# Design review: a nanobody against SH1215

The target was the putative universal stress protein SH1215 from Styela clava, possibly a single domain of it. The starting nanobody had no well-defined position on its surface. All structures and binding effects described here were computed, and none was measured.

Target sequence: MAEYTELENQEEDGGLRIMVCVDGSNHADAAFDFYVGNFHRPENRVIFIHVANLIMPSNIYTGGMGVMIPSGPSQDDVQKERKRVKELKEKYHEKCMQMGVKKHEFVAFMEGDHGLGATIVDAAKKRSVNTIVCGCRGLGAIRRTILGSVSDYVLHHSHVPTLICPKKSRN

Starting nanobody: QVQLVESGGGLVQPGRSLRLSCAASGYDYPIYYMAWYRQAPGKQRELVASITNIGNTNYADSVKGRFTISRDNGKNTVYLQMNSLKPEDTAVYYCNVGFNSYWGQGTQVTVSS

This is the structural model for those sequences.
Amino acid sequence: MAEYTELENQEEDGGLRIMVCVDGSNHADAAFDFYVGNFHRPENRVIFIHVANLIMPSNIYTGGMGVMIPSGPSQDDVQKERKRVKELKEKYHEKCMQMGVKKHEFVAFMEGDHGLGATIVDAAKKRSVNTIVCGCRGLGAIRRTILGSVSDYVLHHSHVPTLICPKKSRN
Amino acid sequence: QVQLVESGGGLVQPGRSLRLSCAASGYDYPIYYMAWYRQAPGKQRELVASITNIGNTNYADSVKGRFTISRDNGKNTVYLQMNSLKPEDTAVYYCNVGFNSYWGQGTQVTVSS
């Protein structure tokens, strides 16, 4: 009873803002699963970020006239990417509902001039993110460093704590 | 091979209690997420309760205050304590591990009025 009155206190703003990088890969899924299983608190807000390779200008804010639709075949690529983004958003929403992650949002960005990692870092900074969660990207039979190029960039440039998850571990 | 062994179902009168158990074996890594789902005849499977590795729980509104999920990480076992059972709780209850990756065979819970 009195607990709800105490929710007016700004101290409940102590939840962390956690950005989770998602791309539809099993590495991204594993990173989110690991975060939720081991670190998530109900007061935290999860911000999923996907950086889309979109050719068109942003058309989500253009009201009724809307879309500057390019002529020709590139429209198929835009439609495929929009469908992929929608499916990804729905997937992570369902995971959040199953896991009890009630505070969540999903943002998608077009890759900026400086690449995917820089786009993620800029988005995290603008959104006052406390921690970034990324998967470690593996290339199957081809062995690279333990970090993919995006994870490596984010780790070196984000200026916030970054959790980088390898493939699902044994034990 | 991951194996899930469910137990504890049965026939009970309304208002009584049951405790379901699901033991997971053959898992090569920590189980971050365990859950109970249920499916009544003619209805879709629905989440009943879930629990994470660190004990965060989530409950369907229809069971809050009556059901309690818990886990024993040392045994890789998840439990569902079901109190104040109602006829509406009649369903096959399924154990789920790994965010829909592995499912048990189900255990019948029948609450007869």
């Amino acid at each position: 009873m009195a607990e709800y009155t105490e929710l007016e206190n700004q101290e409940e703003d102590g939840g962390l803002r956690i950005m989770v990088c998602v791309d539809g890969s099993n590495h991204a899924d594993a990173a989110f699963d690991f975060y939720v299983g081991n670190f998530h608190r109900p007061e935290n807000r999860v911000i999923f970020i996907h950086v889309a390779n979109l050719i068109m200008p942003s058309n989500i804010y253009t009201g009724g006239m809307g879309v500057m639709i390019p002529s020709g075949p590139s429209q198929d690529d835009v439609q495929k990417e929009r469908k992929r983004v929608k499916e990804l958003k729905e997937k992570y929403h369902e995971k959040c509902m199953q896991m009890g992650v009630k505070k969540h949002e999903f943002v998608a960005f077009m890759e900026g001039d400086h690449g995917l990692g820089a786009t993620i870092v800029d988005a995290a900074k603008k959104r006052s993110v406390n921690t970034i969660v990324c998967g470690c990207r593996g290339l199957g039979a081809i062995r690279r460093t333990i970090l993919g190029s995006v994870s490596d960039y984010v780790l070196h440039h984000s200026h916030v704590p970054t959790l980088i998850c390898p493939k699902k571990s044994r034990n | 091979q991951v194996q899930l062994v469910e137990s504890g179902g049965g026939l009970v009168q309304p208002g009584r209690s049951l405790r379901l158990s699901c033991a997971a074996s053959g898992y090569d890594y920590p189980i971050y997420y365990m859950a109970w789902y249920r499916q009544a005849p003619g209805k879709q499977r629905e989440l009943v309760a879930s629990i994470t590795n660190i004990g965060n729980t989530n409950y369907a509104d229809s069971v809050k205050g009556r059901f309690t999920i818990s886990r024993d990480n040392g045994k890789n076992t998840v439990y569902l304590q079901m109190n104040s059972l109602k006829p509406e709780d009649t369903a096959v209850y399924y154990c789920n591990v790994g965010f829909n990756s592995y499912w048990g065979q189900g255990t019948q819970v029948t609450v007869s009025s």

Numbering runs sequentially along each chain, without an antibody scheme. Every swap was in the binder, and each mutant was built on and compared with the reference, the best design up to that point.

## Across the binding loops

The first mutant combined N53R in CDR2 with F99G and N100S in CDR3, at positions with no assignable contacts. Computed binding went down. The nanobody remained poorly placed, leaving no structural explanation.

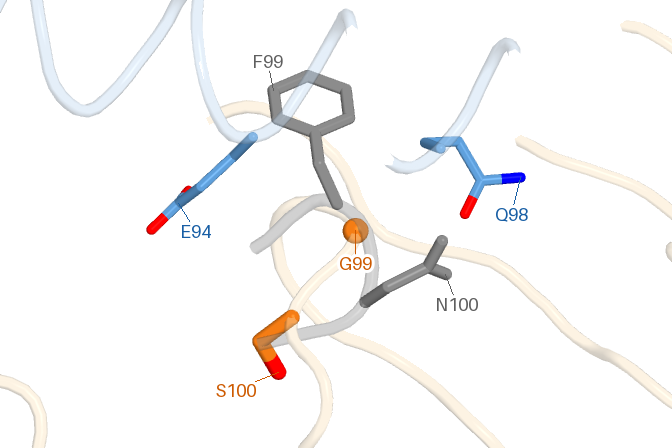
F99G and N100S near target E94 and Q98, with the old binder overlaid on the new pose, old side chains gray, new ones orange and target residues blue. These views use one predicted model apiece and draw its polar contacts as dashes; the description keeps to bonds found in a majority of the models.

Y32Q in CDR1 came with I54L and N56D in CDR2, again at positions without known partners. The predicted effect was negative. No clear pose emerged, and the starting design stayed the reference.

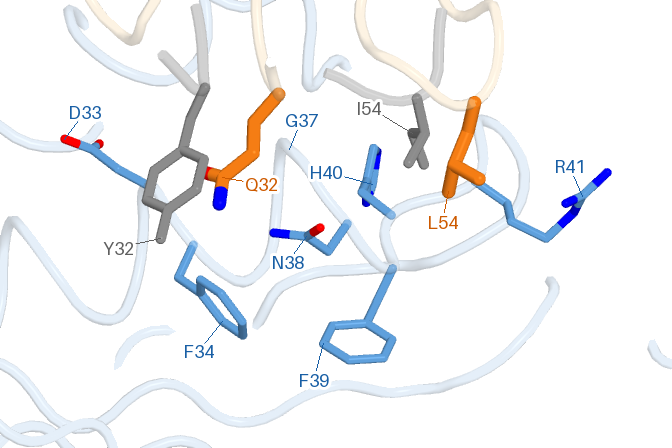
I54L and Y32Q with target D33, F34 and G37 through R41.

Y32D alone replaced the same CDR1 tyrosine with a small acidic residue. It was predicted to boost binding greatly and was carried forward. The nanobody now settled against target helices and adjoining loops, where binder D32 formed a salt bridge with target K168, hydrogen-bonded to target N38 and rested against target D33. Pairing a carboxylate with the lysine probably anchored the pose, something neither tyrosine nor glutamine could offer.

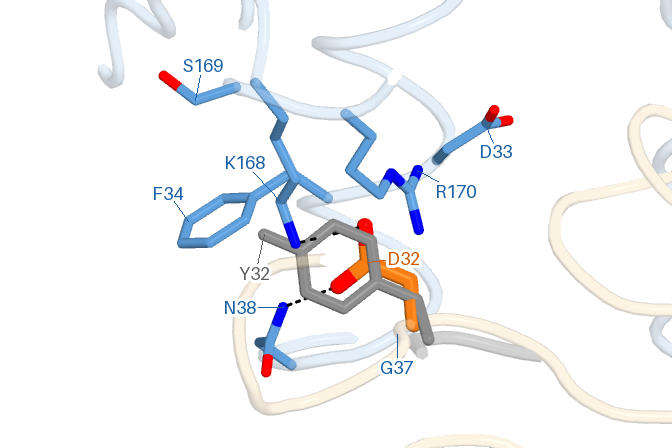
Y32D among target D33, N38 and K168.

## CDR1 and CDR2 at the helix ends

N56D changed a CDR2 asparagine that hydrogen-bonded to the backbone of target H40. This mutant was predicted to bind far more weakly, and its placement became uncertain. The amide may have donated a hydrogen bond to a backbone carbonyl, which aspartate cannot do.

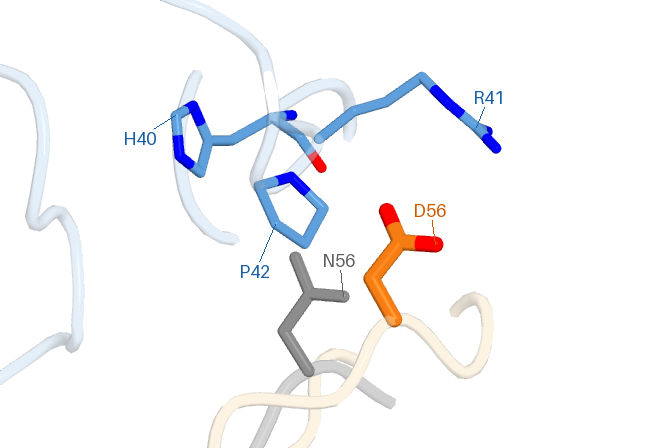
N56D beside target H40, R41 and P42.

P30Q, N56S and N58T were made together. Binder P30 had grazed target K168, N56 had bonded to target H40, and N58 had hydrogen-bonded to the backbone of target M97 and Q98 while lying against M99 and G100. Computed binding fell sharply, with no reliable pose. Serine and threonine may have been too short to keep the backbone bonds, though the swaps were not separated.

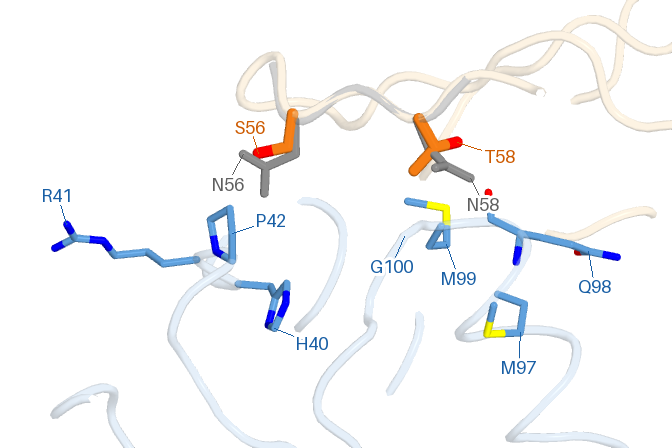
N58T and N56S overlaid on the reference pose, near target H40 and M97 through G100.

Y33D replaced a CDR1 tyrosine that leaned on target M99. The predicted effect was strongly negative. The binder lost its defined position, plausibly because a charged group was a poor partner for the nonpolar methionine.

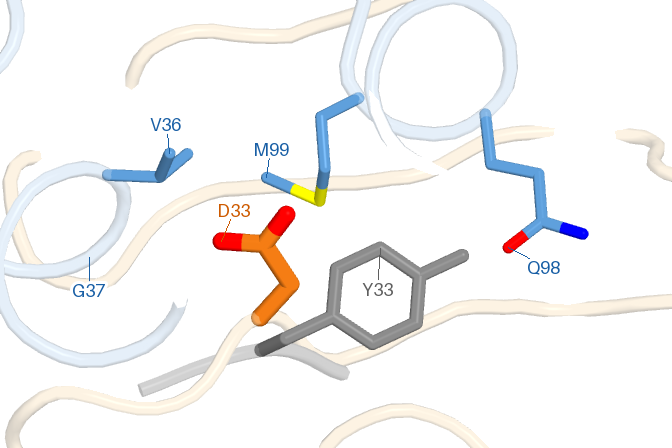
Binder Y33D overlaid on the reference pose, near target V36 and M99.

## Around target G37

I54G removed a CDR2 side chain that lay against target N38 and F39, at a position whose backbone hydrogen-bonded to that of target G37. The swap was predicted to diminish binding. The backbone bond survived but the packing disappeared, suggesting that the isoleucine side chain made its own contribution.

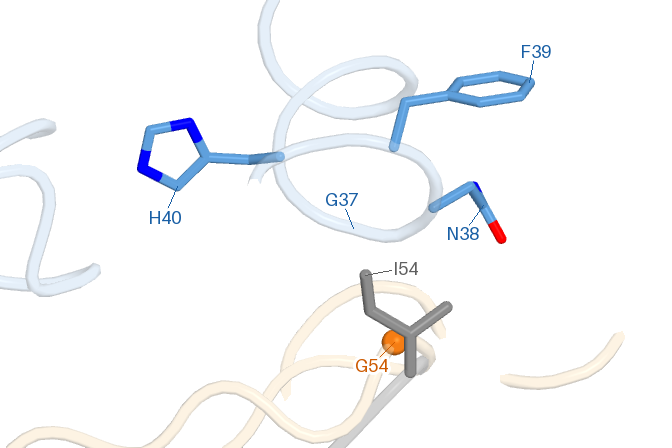
I54G beside target G37, N38 and F39.

Next door, N53G replaced an asparagine that hydrogen-bonded to target N38 and paired backbone to backbone with target G37. Computed binding dropped steeply, and the pose was no longer dependable. Glycine probably both gave up the N38 bond and loosened a stretch of loop that needed to hold its shape.

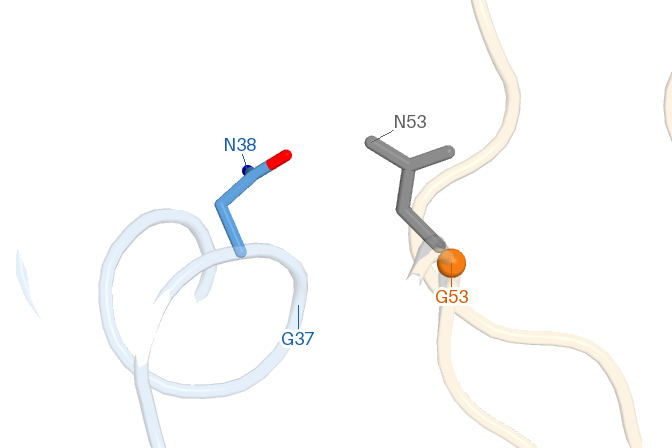
N53G with target G37 and N38.

T52L enlarged a CDR2 threonine that sat on target V36 and G37. The mutant was predicted to bind more weakly. Leucine touched the same residues, but binder I54 lost contact with target F39, so the added bulk may have nudged the loop out of place.

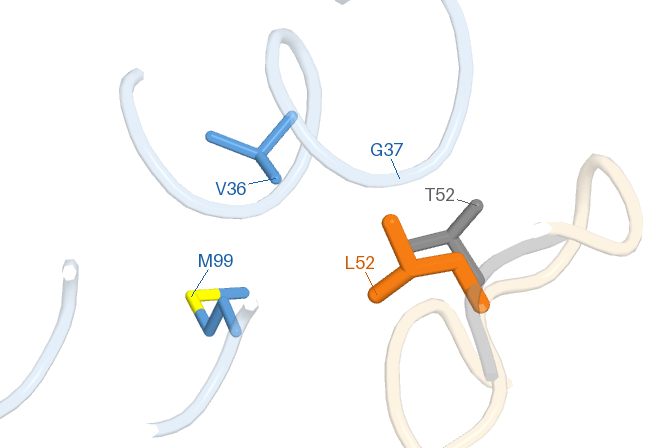
T52L near target V36, G37 and M99.

Y33L and N53R changed the tyrosine on target M99 and the asparagine bonded to target G37 and N38. The predicted effect was positive, and both swaps entered the reference. Binder L33 reached target D33 and V36 as well as M99, while R53 kept the asparagine's bonds. Target M99 also gained contact with binder S50 and lost it with binder F99. A better nonpolar fit by leucine was a plausible cause, but neither swap was tested alone.

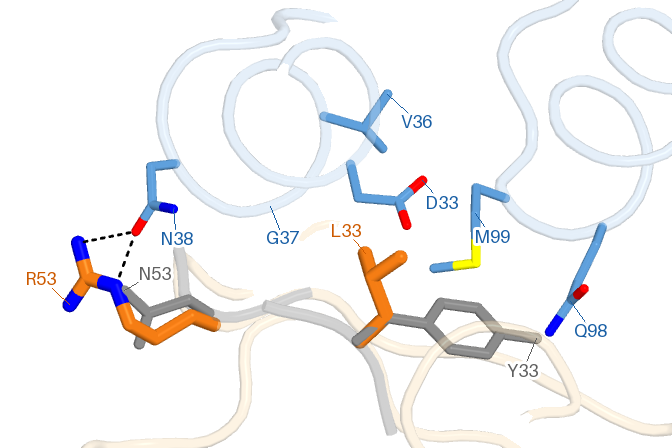
Y33L and N53R with target D33, V36, G37, N38 and M99.

T52Y put an aromatic ring in place of the threonine on target V36 and G37. It was predicted to diminish binding severely, and no settled pose remained. Together with the leucine result, this suggested little spare room where the loop approached the target glycine.

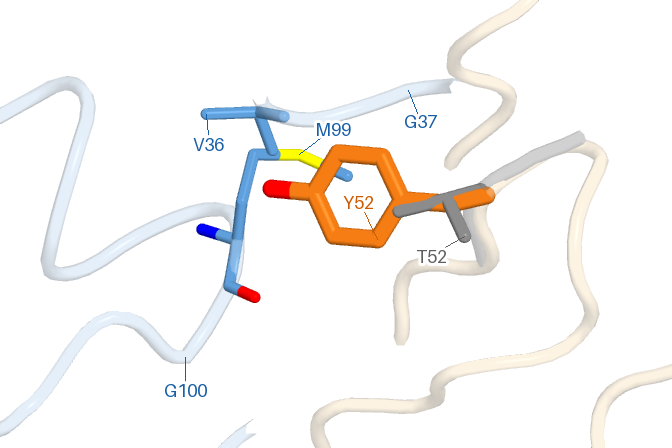
T52Y overlaid on the reference pose, near target V36, G37 and M99.

## The surface around target M99 and K168

Y29N in CDR1 was combined with F99L and S101N in CDR3. Binder F99 had rested on target E94, K95 and Q98, whereas Y29 and S101 had no consistent partners. Computed binding went up, and all three swaps were kept. Binder L99 met target K95, Q98 and M99, N29 brushed target K168 and S169, and N101 still had no steady contact. Leucine may have suited the methionine better than the ring did, although its share of the gain was not isolated.

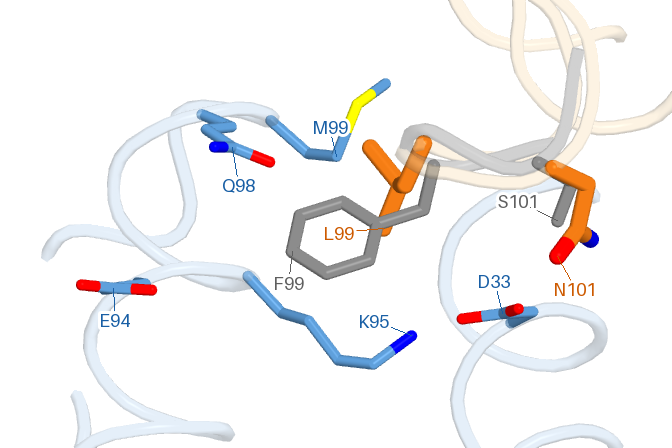
F99L and S101N with target E94, K95, Q98 and M99.

L33P, T52N and I54V altered the leucine on target D33, V36 and M99, the threonine on target V36 and G37, and the isoleucine along target G37 to F39. This mutant was predicted to bind much more weakly and could not be placed reliably. Proline may have distorted CDR1, or the CDR2 swaps may have spoiled the close fit.

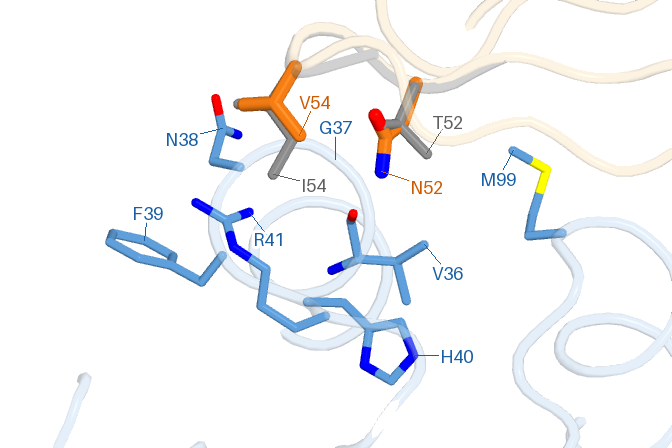
I54V and T52N overlaid on the reference pose, along target V36 through R41.

P30L replaced a CDR1 proline that now made a backbone hydrogen bond with target K168. The predicted effect was large and negative, leaving the pose unresolved. Proline's rigidity may have positioned the loop for the nearby salt bridge, which would also fit the earlier mutant containing P30Q.

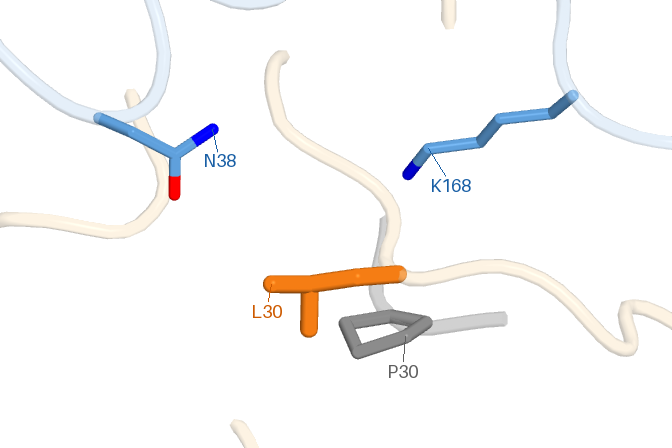
P30L overlaid on the reference pose, near target N38 and K168.

N29F and S50I changed the asparagine that brushed target K168 and S169, and a CDR2 serine that hydrogen-bonded to the backbone of target Q98 and touched M99. Computed binding went down markedly. The nanobody adopted a different pose, with F29 on target V107, F109, K126 and R127, and I50 just reaching target P73 and V78. Losing the serine bond may have undermined the earlier site, or phenylalanine may have favored another.

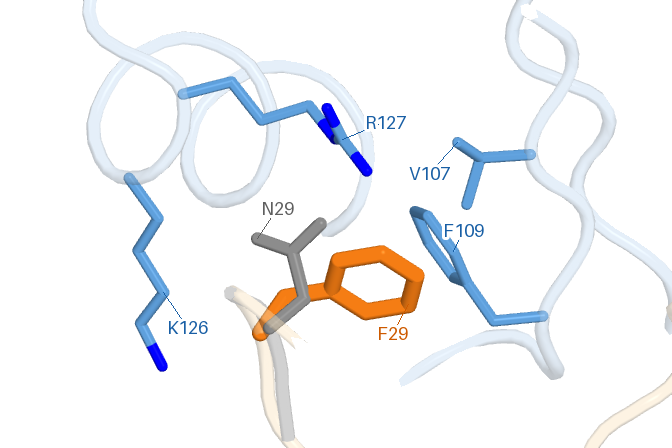
N29F with the old binder overlaid on the new pose, near target V107, F109, K126 and R127.

S50V changed only that serine, the partner of target Q98 and M99. It was predicted to diminish binding greatly, and no clear placement survived. Like isoleucine, valine is branched and lacks a hydroxyl, so the position probably needed small size, a hydrogen bond, or both.

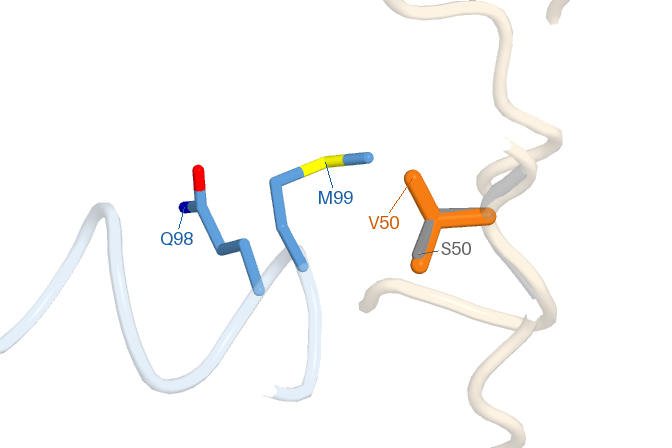
S50V overlaid on the reference pose, beside target Q98 and M99.

T52Q and L99Q replaced the threonine on target V36 and G37 and the leucine on target K95, Q98 and M99. Much weaker binding was predicted, without a defined pose. Glutamine may have crowded binder position 52 or weakened nonpolar packing at binder position 99; the two effects could not be separated.

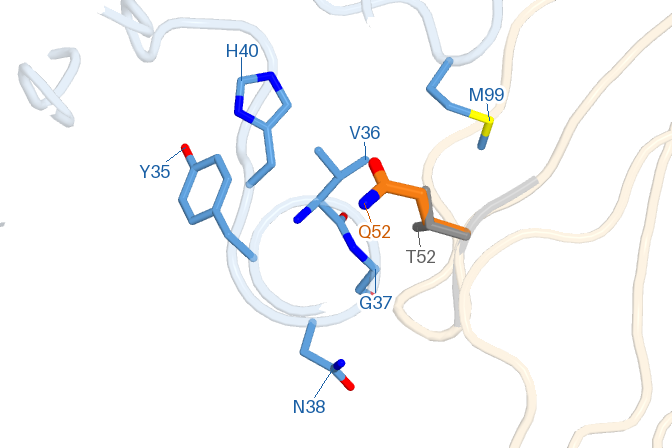
T52Q overlaid on the reference pose, near target V36, G37 and M99.

## The interface as a whole

The best design carried Y29N, Y32D, Y33L, N53R, F99L and S101N. It was predicted to bind far more tightly than the start, with moderate confidence in the modelled interface.

Final nanobody: QVQLVESGGGLVQPGRSLRLSCAASGYDNPIDLMAWYRQAPGKQRELVASITRIGNTNYADSVKGRFTISRDNGKNTVYLQMNSLKPEDTAVYYCNVGLNNYWGQGTQVTVSS

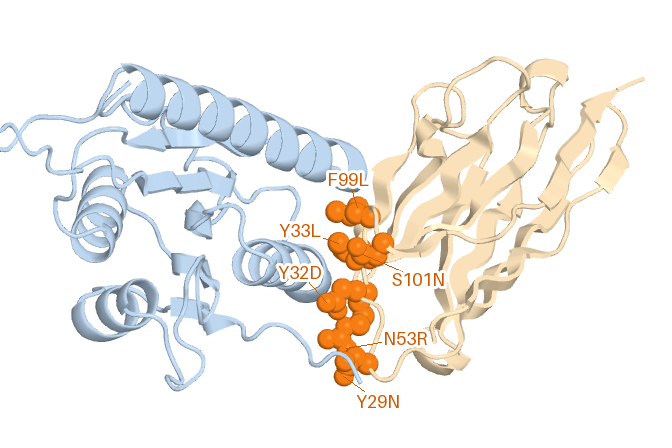
The final complex, with the target pale blue, the binder pale orange and side chains that differ from the start as orange spheres.

The predictions favored aspartate at binder position 32, facing target K168 and N38, with proline retained at 30. They also favored leucines at binder positions 33 and 99 around target M99, although each arrived with other swaps.

CDR2 carried much of the remaining interface, largely by meeting target backbone. It fared best with a small hydroxyl-bearing serine at 50, a compact threonine at 52, asparagine or arginine at 53, a nonpolar isoleucine at 54, and hydrogen-bonding asparagines at 56 and 58, the latter never varied alone. In the binder, the predictions argued against bulk at 52, branched nonpolar residues at 50, glycine at 53 or 54, and negative charge at 33 or 56.